Interviewer: The target is a GHMP kinase C-terminal domain-containing protein from Neoptera.

Target sequence: MDQMIATIGRENHAVLIDCRTKVTELVPLNDASLVFVITNSNVKHELASGEYAVRRRQCEQAAAALSKASLRDATLGQLENLKVRDGIDDVIYRRAHHVIGEIARTHQAATILKDTHDAKTFGQLMFVSHQSLKDDYEVSCPELDQLVEIAKSVDGVLGSRMTGGGFGGCTVSLVVKSAVTNLIEKIKNNYNGNPTFYIAKPSQGARIIQL

Starting minibinder: SDDEDELTEEEMEVLEEMADQAFEDDANGLGLLIMVIIAKIHLQSAKGENRRRLAKMLKRNPGDFKEFMKAVEAQ

Predicted complex (target, then binder):
Amino acid sequence: MDQMIATIGRENHAVLIDCRTKVTELVPLNDASLVFVITNSNVKHELASGEYAVRRRQCEQAAAALSKASLRDATLGQLENLKVRDGIDDVIYRRAHHVIGEIARTHQAATILKDTHDAKTFGQLMFVSHQSLKDDYEVSCPELDQLVEIAKSVDGVLGSRMTGGGFGGCTVSLVVKSAVTNLIEKIKNNYNGNPTFYIAKPSQGARIIQL
Amino acid sequence: SDDEDELTEEEMEVLEEMADQAFEDDANGLGLLIMVIIAKIHLQSAKGENRRRLAKMLKRNPGDFKEFMKAVEAQ
Repeated sequence: MDQMIATIGRENHAVLIDCRTKVTELVPLNDASLVFVITNSNVKHELASGEYAVRRRQCEQAAAALSKASLRDATLGQLENLKVRDGIDDVIYRRAHHVIGEIARTHQAATILKDTHDAKTFGQLMFVSHQSLKDDYEVSCPELDQLVEIAKSVDGVLGSRMTGGGFGGCTVSLVVKSAVTNLIEKIKNNYNGNPTFYIAKPSQGARIIQL
Repeated sequence: SDDEDELTEEEMEVLEEMADQAFEDDANGLGLLIMVIIAKIHLQSAKGENRRRLAKMLKRNPGDFKEFMKAVEAQ
């Protein structure tokens, strides 16, 4: 398992060790009673390509307003201070709030997968991230929001959020295995569209579950 | 668990590239991190030609969740 790392020179050795260690440490959730359920909304909104260029420009405006080269260099405290001191356009504020928060959530999620294995907190990060993508970054859509709200109402669902770029596509939910059937039934009964489901678990690969 | 979690060298390299992208993507890092986990689960669960197809697709389009889910759907 570690042979390639041991035979590579200093620069290559360090890079490979970091990459392998991160990937090998990121999958503790797949051996528990938990699975990921992917739900395809089967809706595709055509807005995505132009909207992401707009979001990038708005994030650059936010970084400039904070006197930072990138939002990666900013904190929520600095953003709040700017808002109180000088005011800030609501849209620009919300884009920055999302990005700063999402960077922090990603690092926290990686720590959970590596160290604590706290699936409940991981699931909560998924819900908070979806809310941020919906309200602050504005890249969700009613169909994805409905799927997440239905999932949130099901006992045994620890987290749910949109996946990919948004404006349609899929949600992913972190779910206790015993609750999967109830989740699927609740979505089928309450979602206004025509969903498709996949379950990601290690025993047999993903399976398509028909309506 | 050591005996069922074995990834090939090529598979690890692709997943590690995707994980790097998750830490570099300011707006969607958590989504990409979840994709890495899901991709790892599918690769370790897939057999034979399906597994090779998934790995090849990921290598060609690392971080492309839409293309990955299309490949999973085709199984």

Designer: All structures here, and all verdicts on whether binding rises, falls or holds, are computed rather than measured.

Interviewer: The first trial changes the binder with E9A and A22Y. Glu9 has no lasting target contact, and Ala22 grazes target Thr106. Might this variant be expected to bind more poorly?

Designer: Yes, poorer binding is expected. Tyr22 settles against Thr106, while binder Phe23 loses target Thr106 and Ala110. The added ring may displace its neighbor.

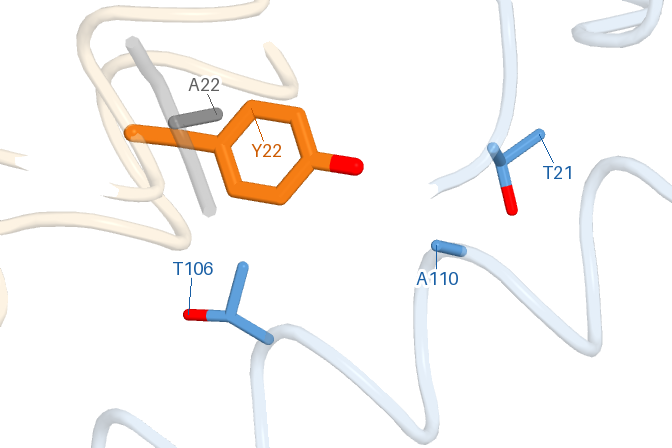
A22Y near target Thr106 and Ala110, with the old side chain gray, the new one orange and target residues blue. Each close-up shows one of several predicted models, with close polar atoms joined by dashes; a bond that most other predictions lack is treated as absent in the text.

Interviewer: Next come F23A and G29S. Phe23 lies against target Thr106, His107 and Ala110, and its backbone hydrogen-bonds to Arg72. Gly29 skims target Glu102 and Thr106. Do they enhance predicted binding?

Designer: No, they reduce it. Ala23 keeps only the backbone bond, and Ser29 hydrogen-bonds to Thr106. That bond probably cannot repay the ring's lost packing.

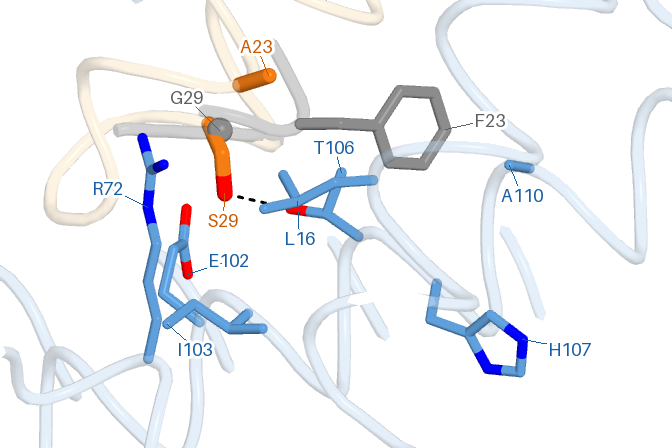
F23A and G29S beside target Thr106, His107 and Ala110.

Interviewer: Quick sanity check on E16Y with L30D. Glu16 rests on target Val23, while Leu30 touches target Leu125 and bonds through its backbone to Glu102 and Thr106. Predicted gain, loss, or wash?

Designer: A large loss. No reliable binding arrangement emerges, so there are no contacts to read. Putting a carboxylate between greasy Leu125 and acidic Glu102 could be costly, though Tyr16 may contribute.

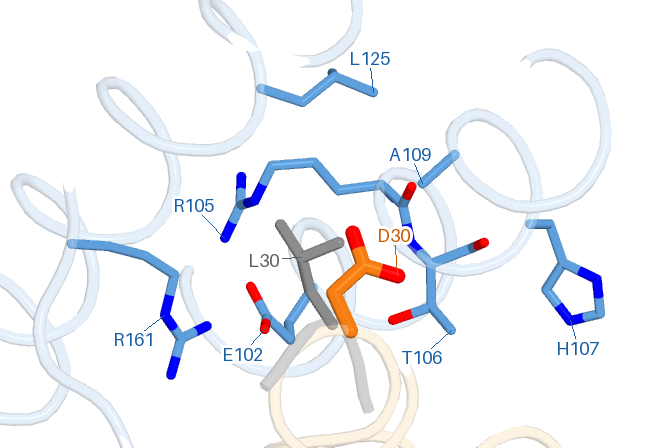
L30D laid onto the earlier pose, near target Glu102 and Leu125.

Interviewer: Now F23A, which removes the ring lying on the target helix, joins K70A, at a lysine with no stable target contact. Might we expect poorer binding?

Designer: Yes, poorer binding is predicted. Ala23 merely brushes target Arg72, and Ala70 makes no steady contact. Both F23A variants fall behind, which points to the missing ring.

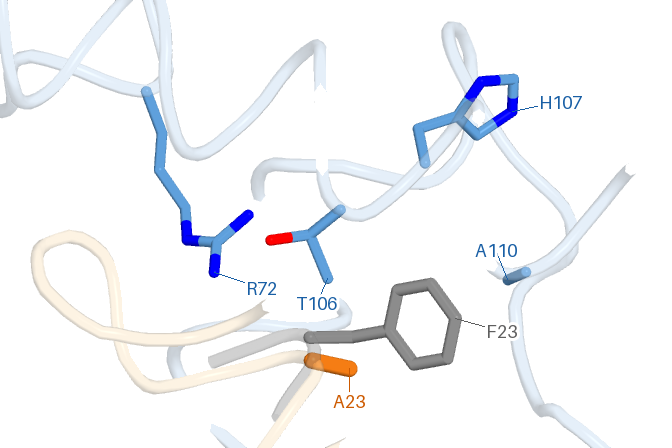
F23A with target Arg72, Thr106, His107 and Ala110.

Interviewer: Take E24D and F65H. Glu24 only just reaches target Arg72, and Phe65 sits on target Thr163. Does this pair improve modelled binding?

Designer: No, it is about unaltered. Asp24 stays marginal. His65 packs against and hydrogen-bonds to target Thr163 and Gly164, while binder Met69 leaves target Tyr198. The gains and losses may cancel.

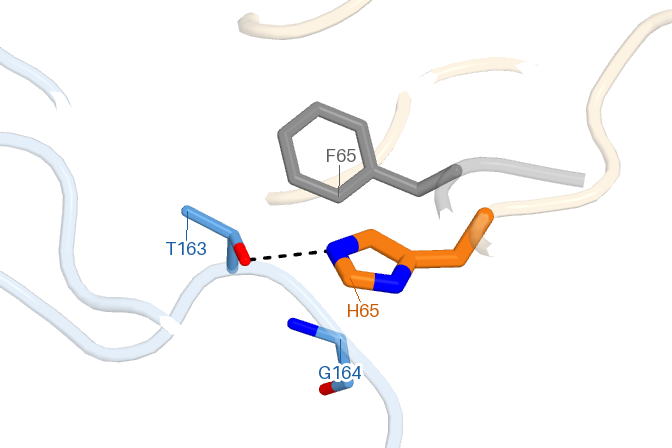
F65H beside target Thr163 and Gly164.

Interviewer: What about K40L with Q44T? Lys40 hydrogen-bonds to the backbone of target Val23, and Gln44 has no regular partner. Gain, loss, or wash in the prediction?

Designer: A wash. Leu40 gives up the bond and grazes target Leu26, while Thr44 stays free. The bond may be worth little, since water competes for such partners.

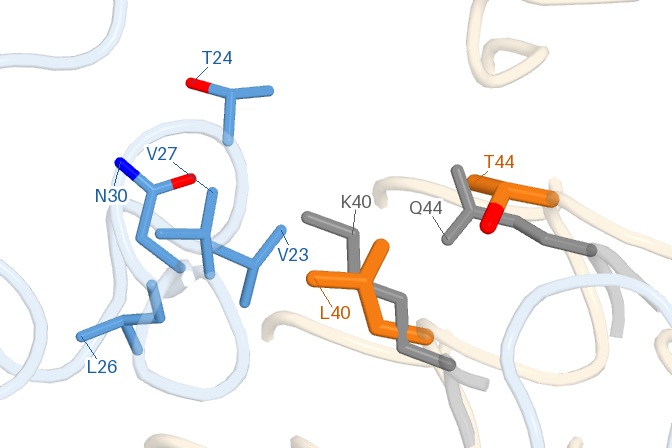
K40L and Q44T near target Val23 and Leu26.

Interviewer: Then E16Q and F65W, where Glu16 leans on target Val23 and Phe65 on target Thr163. Might this variant be expected to bind less well?

Designer: No, it should bind better, and it becomes the current lead. Gln16 still touches Val23 and hydrogen-bonds to the target backbone there and at Thr21. Its amide can donate bonds, which a charged glutamate cannot. Trp65 spreads over target Thr163 and Gly164, and binder Asp20 gains a salt bridge to target Arg20. Either change could be responsible, and both carry forward.

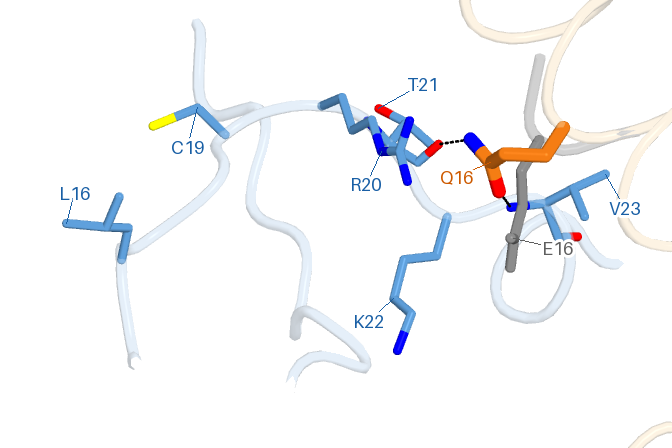
E16Q beside target Arg20, Thr21 and Val23.

Interviewer: On that lead, consider G29Y and H42T. Gly29 lies lightly against target Glu102 and Thr106, and His42 contacts target Ala206. Is predicted binding enhanced?

Designer: No, it drops sharply. Thr42 hydrogen-bonds to target Tyr198, and Tyr29 presses on target Ile103 and Thr106. Binder Phe23 loses target Thr106, His107 and Ala110, suggesting that Tyr29 crowds it out.

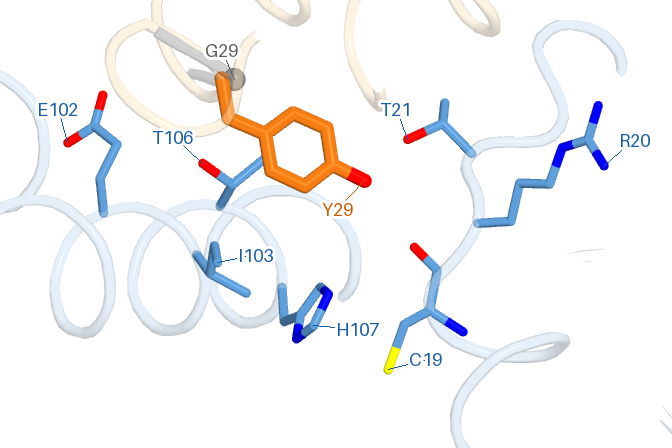
G29Y against target Ile103, Thr106 and His107.

Interviewer: A quick check on L15M and I41F. Leu15 touches target Val23, and Ile41 touches target Pro28 and Pro202. Computed gain, loss, or wash?

Designer: A wash. Met15 holds Val23, while Phe41 keeps Pro202 and trades Pro28 for target Lys201. Both changes preserve hydrophobic character, which may be all these spots need.

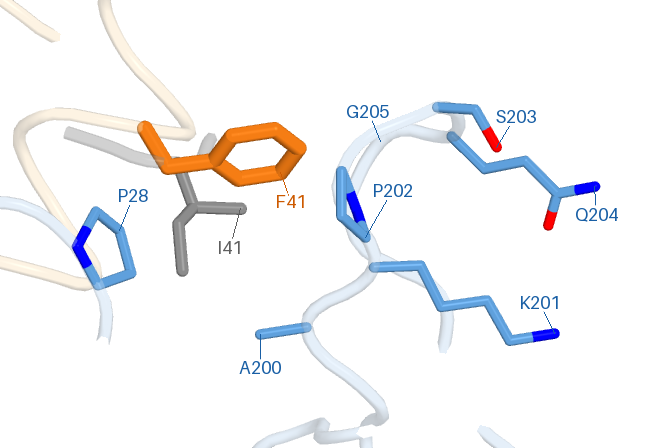
I41F among target Pro28, Lys201 and Pro202.

Interviewer: Next are N28Q and G29H. Asn28 hydrogen-bonds to target Arg161 and the Gly164 backbone, and Gly29 sits just off target Glu102 and Thr106. Might binding be expected to suffer?

Designer: Yes, far poorer binding is expected. The longer Gln28 loses those bonds. His29 lands on target Ile103 and Thr106, and binder Phe23 loses target Thr21, His107 and Ala110. The echo of Tyr29 suggests crowding, though Gln28 may share the blame.

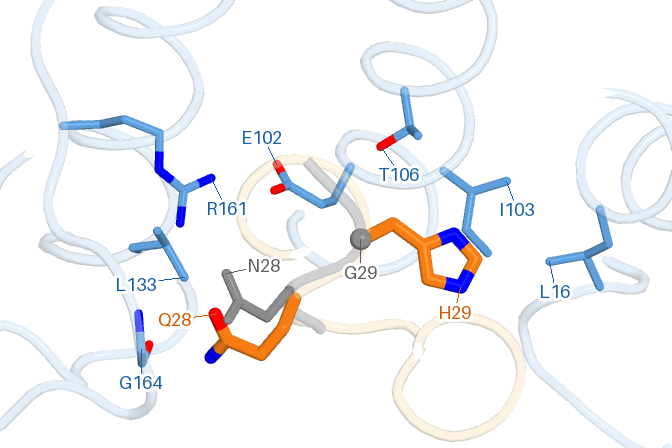
N28Q and G29H near target Ile103, Thr106, Arg161 and Gly164.

Interviewer: Now D26K and I34L. Asp26 touches target Val99 and forms a salt bridge with Arg72. Ile34 nestles among target Phe122, Met126, Arg161 and Val172. Do these strengthen predicted binding?

Designer: No, it hardly moves. Lys26 still lies against Arg72 and Val99 without the bridge, and Leu34 keeps its partners except Val172. The bridge seems dispensable, and leucine probably fills much the same space.

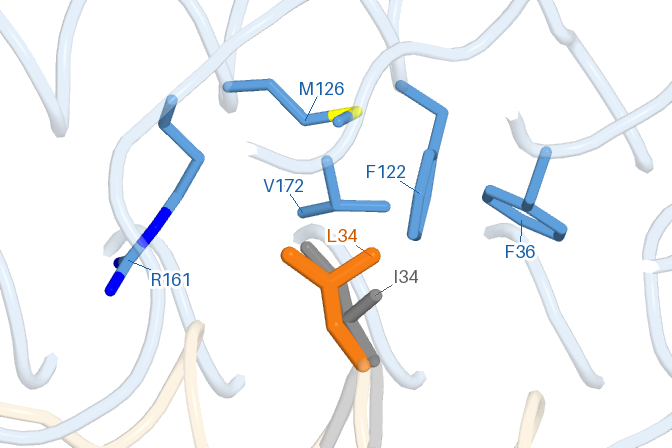
I34L among target Phe122, Met126, Arg161 and Val172.

Interviewer: How about L15Q with K66A? Leu15 covers target Val23, and Lys66 sits near a like charge, target Lys44. Predicted gain, loss, or wash?

Designer: A heavy loss, and the binder shifts position. Gln15 has no steady contact, binder Gln16 loses its hold on target Thr21 and Val23, and Ala66 only skims target Asn40, Cys170 and Tyr198. Losing the hydrophobic cover on Val23 may unseat the binder's first helix.

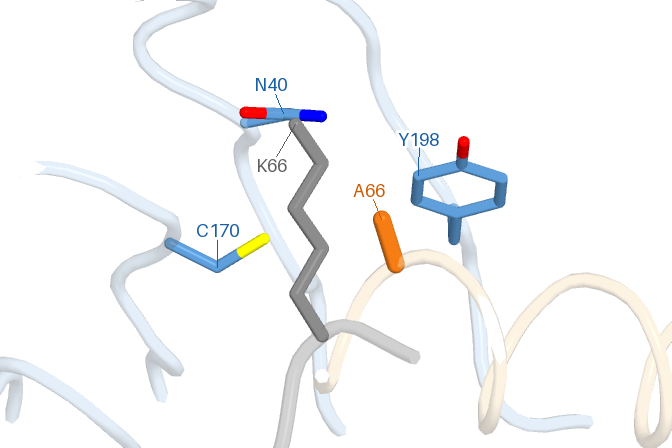
K66A near target Asn40, Cys170 and Tyr198, with the old binder laid onto the new pose.

Interviewer: Then I38L and E73T. Binder Ile38 meets target Phe36 and Ile38, while Glu73 rests on and hydrogen-bonds to target Tyr198. Might poorer binding be expected?

Designer: No, it should be similar. Leu38 retains only Phe36, and Thr73 lies against Tyr198 and target Ile208 without the bond. The remaining packing appears sufficient.

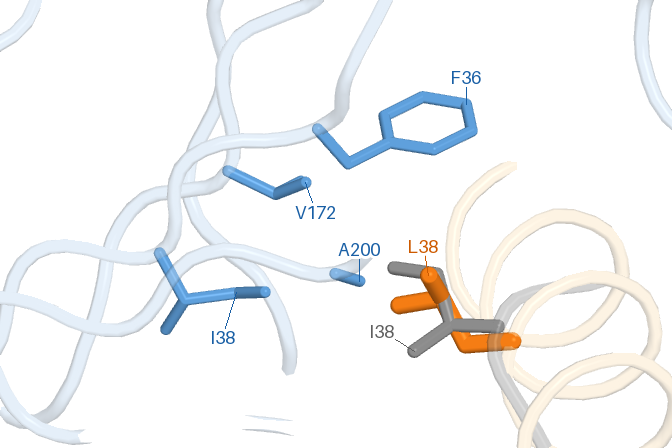
I38L beside target Phe36 and Ile38.

Interviewer: Consider K66R and E73K, replacing the lysine near target Lys44 and the glutamate bonded to target Tyr198. Does modelled binding improve?

Designer: No, it is essentially unchanged. Arg66 keeps a positive charge beside Lys44, and Lys73 scarcely reaches Tyr198. Again, the bond from position 73 looks optional.

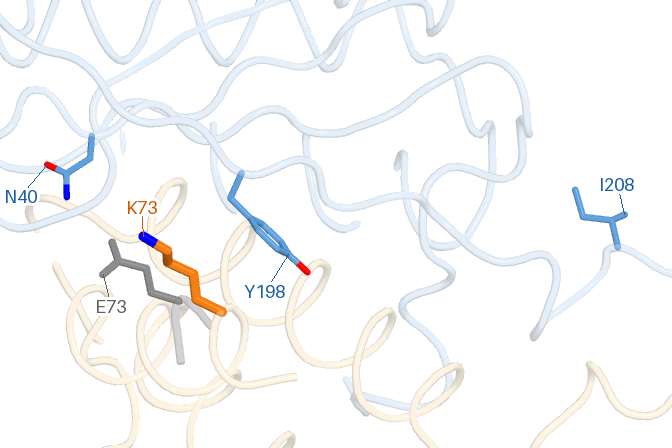
E73K near target Tyr198 and Ile208.

Interviewer: A sanity check on L15E and M69K. Leu15 lies on target Val23, and Met69 on target Ile38 and Tyr198. Expected gain, loss, or wash?

Designer: A steep loss, with the binder displaced. Glu15 finds no stable partner, Lys69 only brushes target Asn40, and binder Gln16 lets go of target Thr21 and Val23. Both changes put charge on hydrophobic surfaces. The resemblance to the L15Q variant implicates position 15, without clearing Lys69.

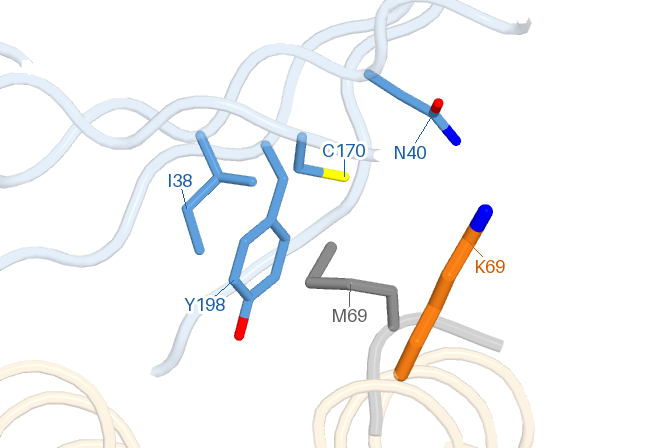
M69K near target Ile38, Asn40 and Tyr198.

Interviewer: Next, G31D and K66L. Gly31 has only glancing contact with target Glu102 and Arg161, and Lys66 neighbors target Lys44. Might this variant be predicted to bind more poorly?

Designer: No, it should bind better, and both changes enter the current lead. Asp31 forms a salt bridge with Arg161, touches target Thr163 and hydrogen-bonds to the Gly164 backbone. Leu66 removes the like charge and packs against target Tyr198. Binder Leu30 loses target Glu102 and Leu125, but better charge matching and new packing plausibly outweigh that. The credit cannot be divided between the changes.

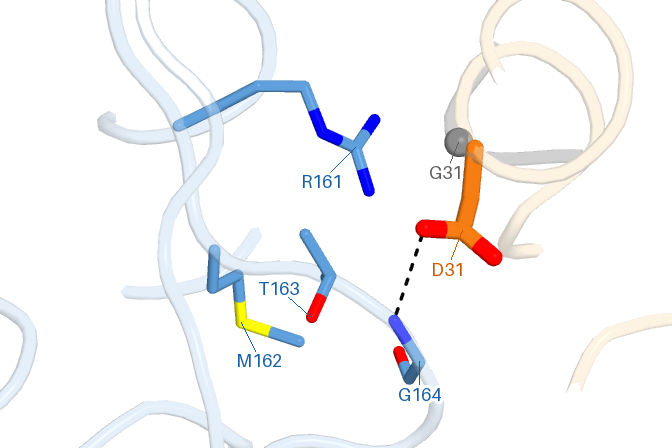
G31D beside target Arg161, Thr163 and Gly164.

Interviewer: Now F23L and H42Y. Phe23 spans target Thr21, Thr106, His107 and Ala110, with its backbone bonded to Arg72. His42 touches target Ala200 and hydrogen-bonds to the Lys201 backbone. Do they enhance predicted binding?

Designer: No, it stays about level, so the current lead stands. Leu23 keeps His107 and the Arg72 bond, Tyr42 keeps only Ala200, and binder Asn28 loses its bonds to target Arg161 and Gly164. Leucine may supply bulk that alanine lacks, but the contacts don't fully explain the tolerance.

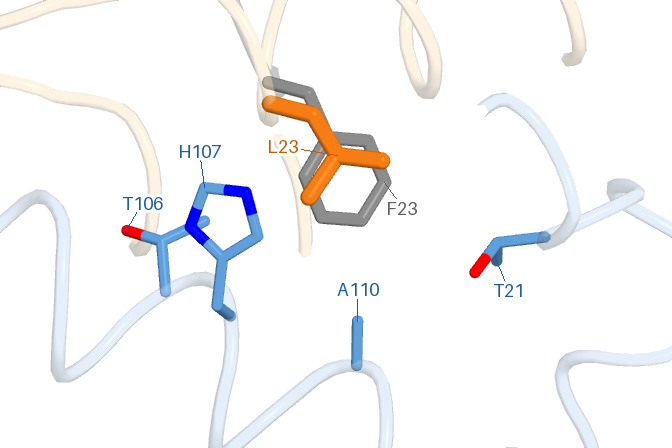
F23L with target Thr21, Thr106, His107 and Ala110.

Interviewer: Which design comes out best overall?

Designer: The one carrying E16Q, G31D, F65W and K66L. It is predicted to bind better than the start, with a confidently modelled interface.

Final sequence: SDDEDELTEEEMEVLQEMADQAFEDDANGLDLLIMVIIAKIHLQSAKGENRRRLAKMLKRNPGDWLEFMKAVEAQ

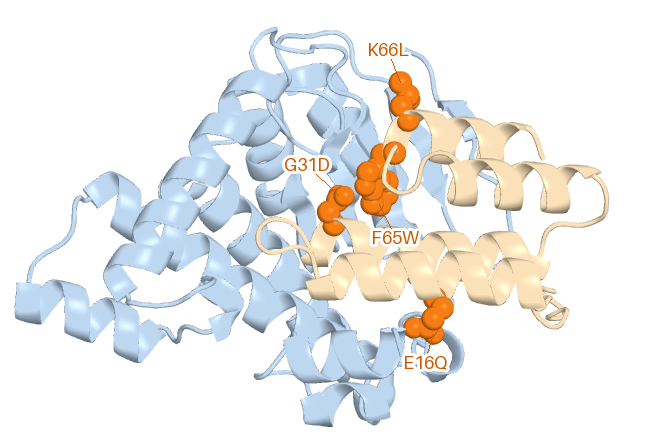
The final complex, with the target pale blue, the binder pale orange and side chains that differ from the start as orange spheres.

Interviewer: So what does this target want from a binder?

Designer: The predictions favor a hydrophobic core with well-matched polar groups around it. Binder Leu33, Ile34, Ile37 and Ile38 together cover target Phe36, Leu113, Phe122 and Met126, and leucine is tolerated at 34 and 38. Target Val23 suits leucine or methionine at binder position 15, while His107 and its helix suit phenylalanine or leucine at 23.

They also favor glutamine at 16 for the backbone of target Thr21 and Val23, aspartate at 31 for target Arg161, tryptophan at 65 over target Thr163, and leucine at 66 with methionine at 69 against target Tyr198. Binder positions 26, 40 and 73 look more forgiving.

They disfavor rings at binder positions 22 and 29, alanine at 23, polar side chains at 15, and charge at 30 or 69. Since the changes come in pairs, each of these preferences is an inference.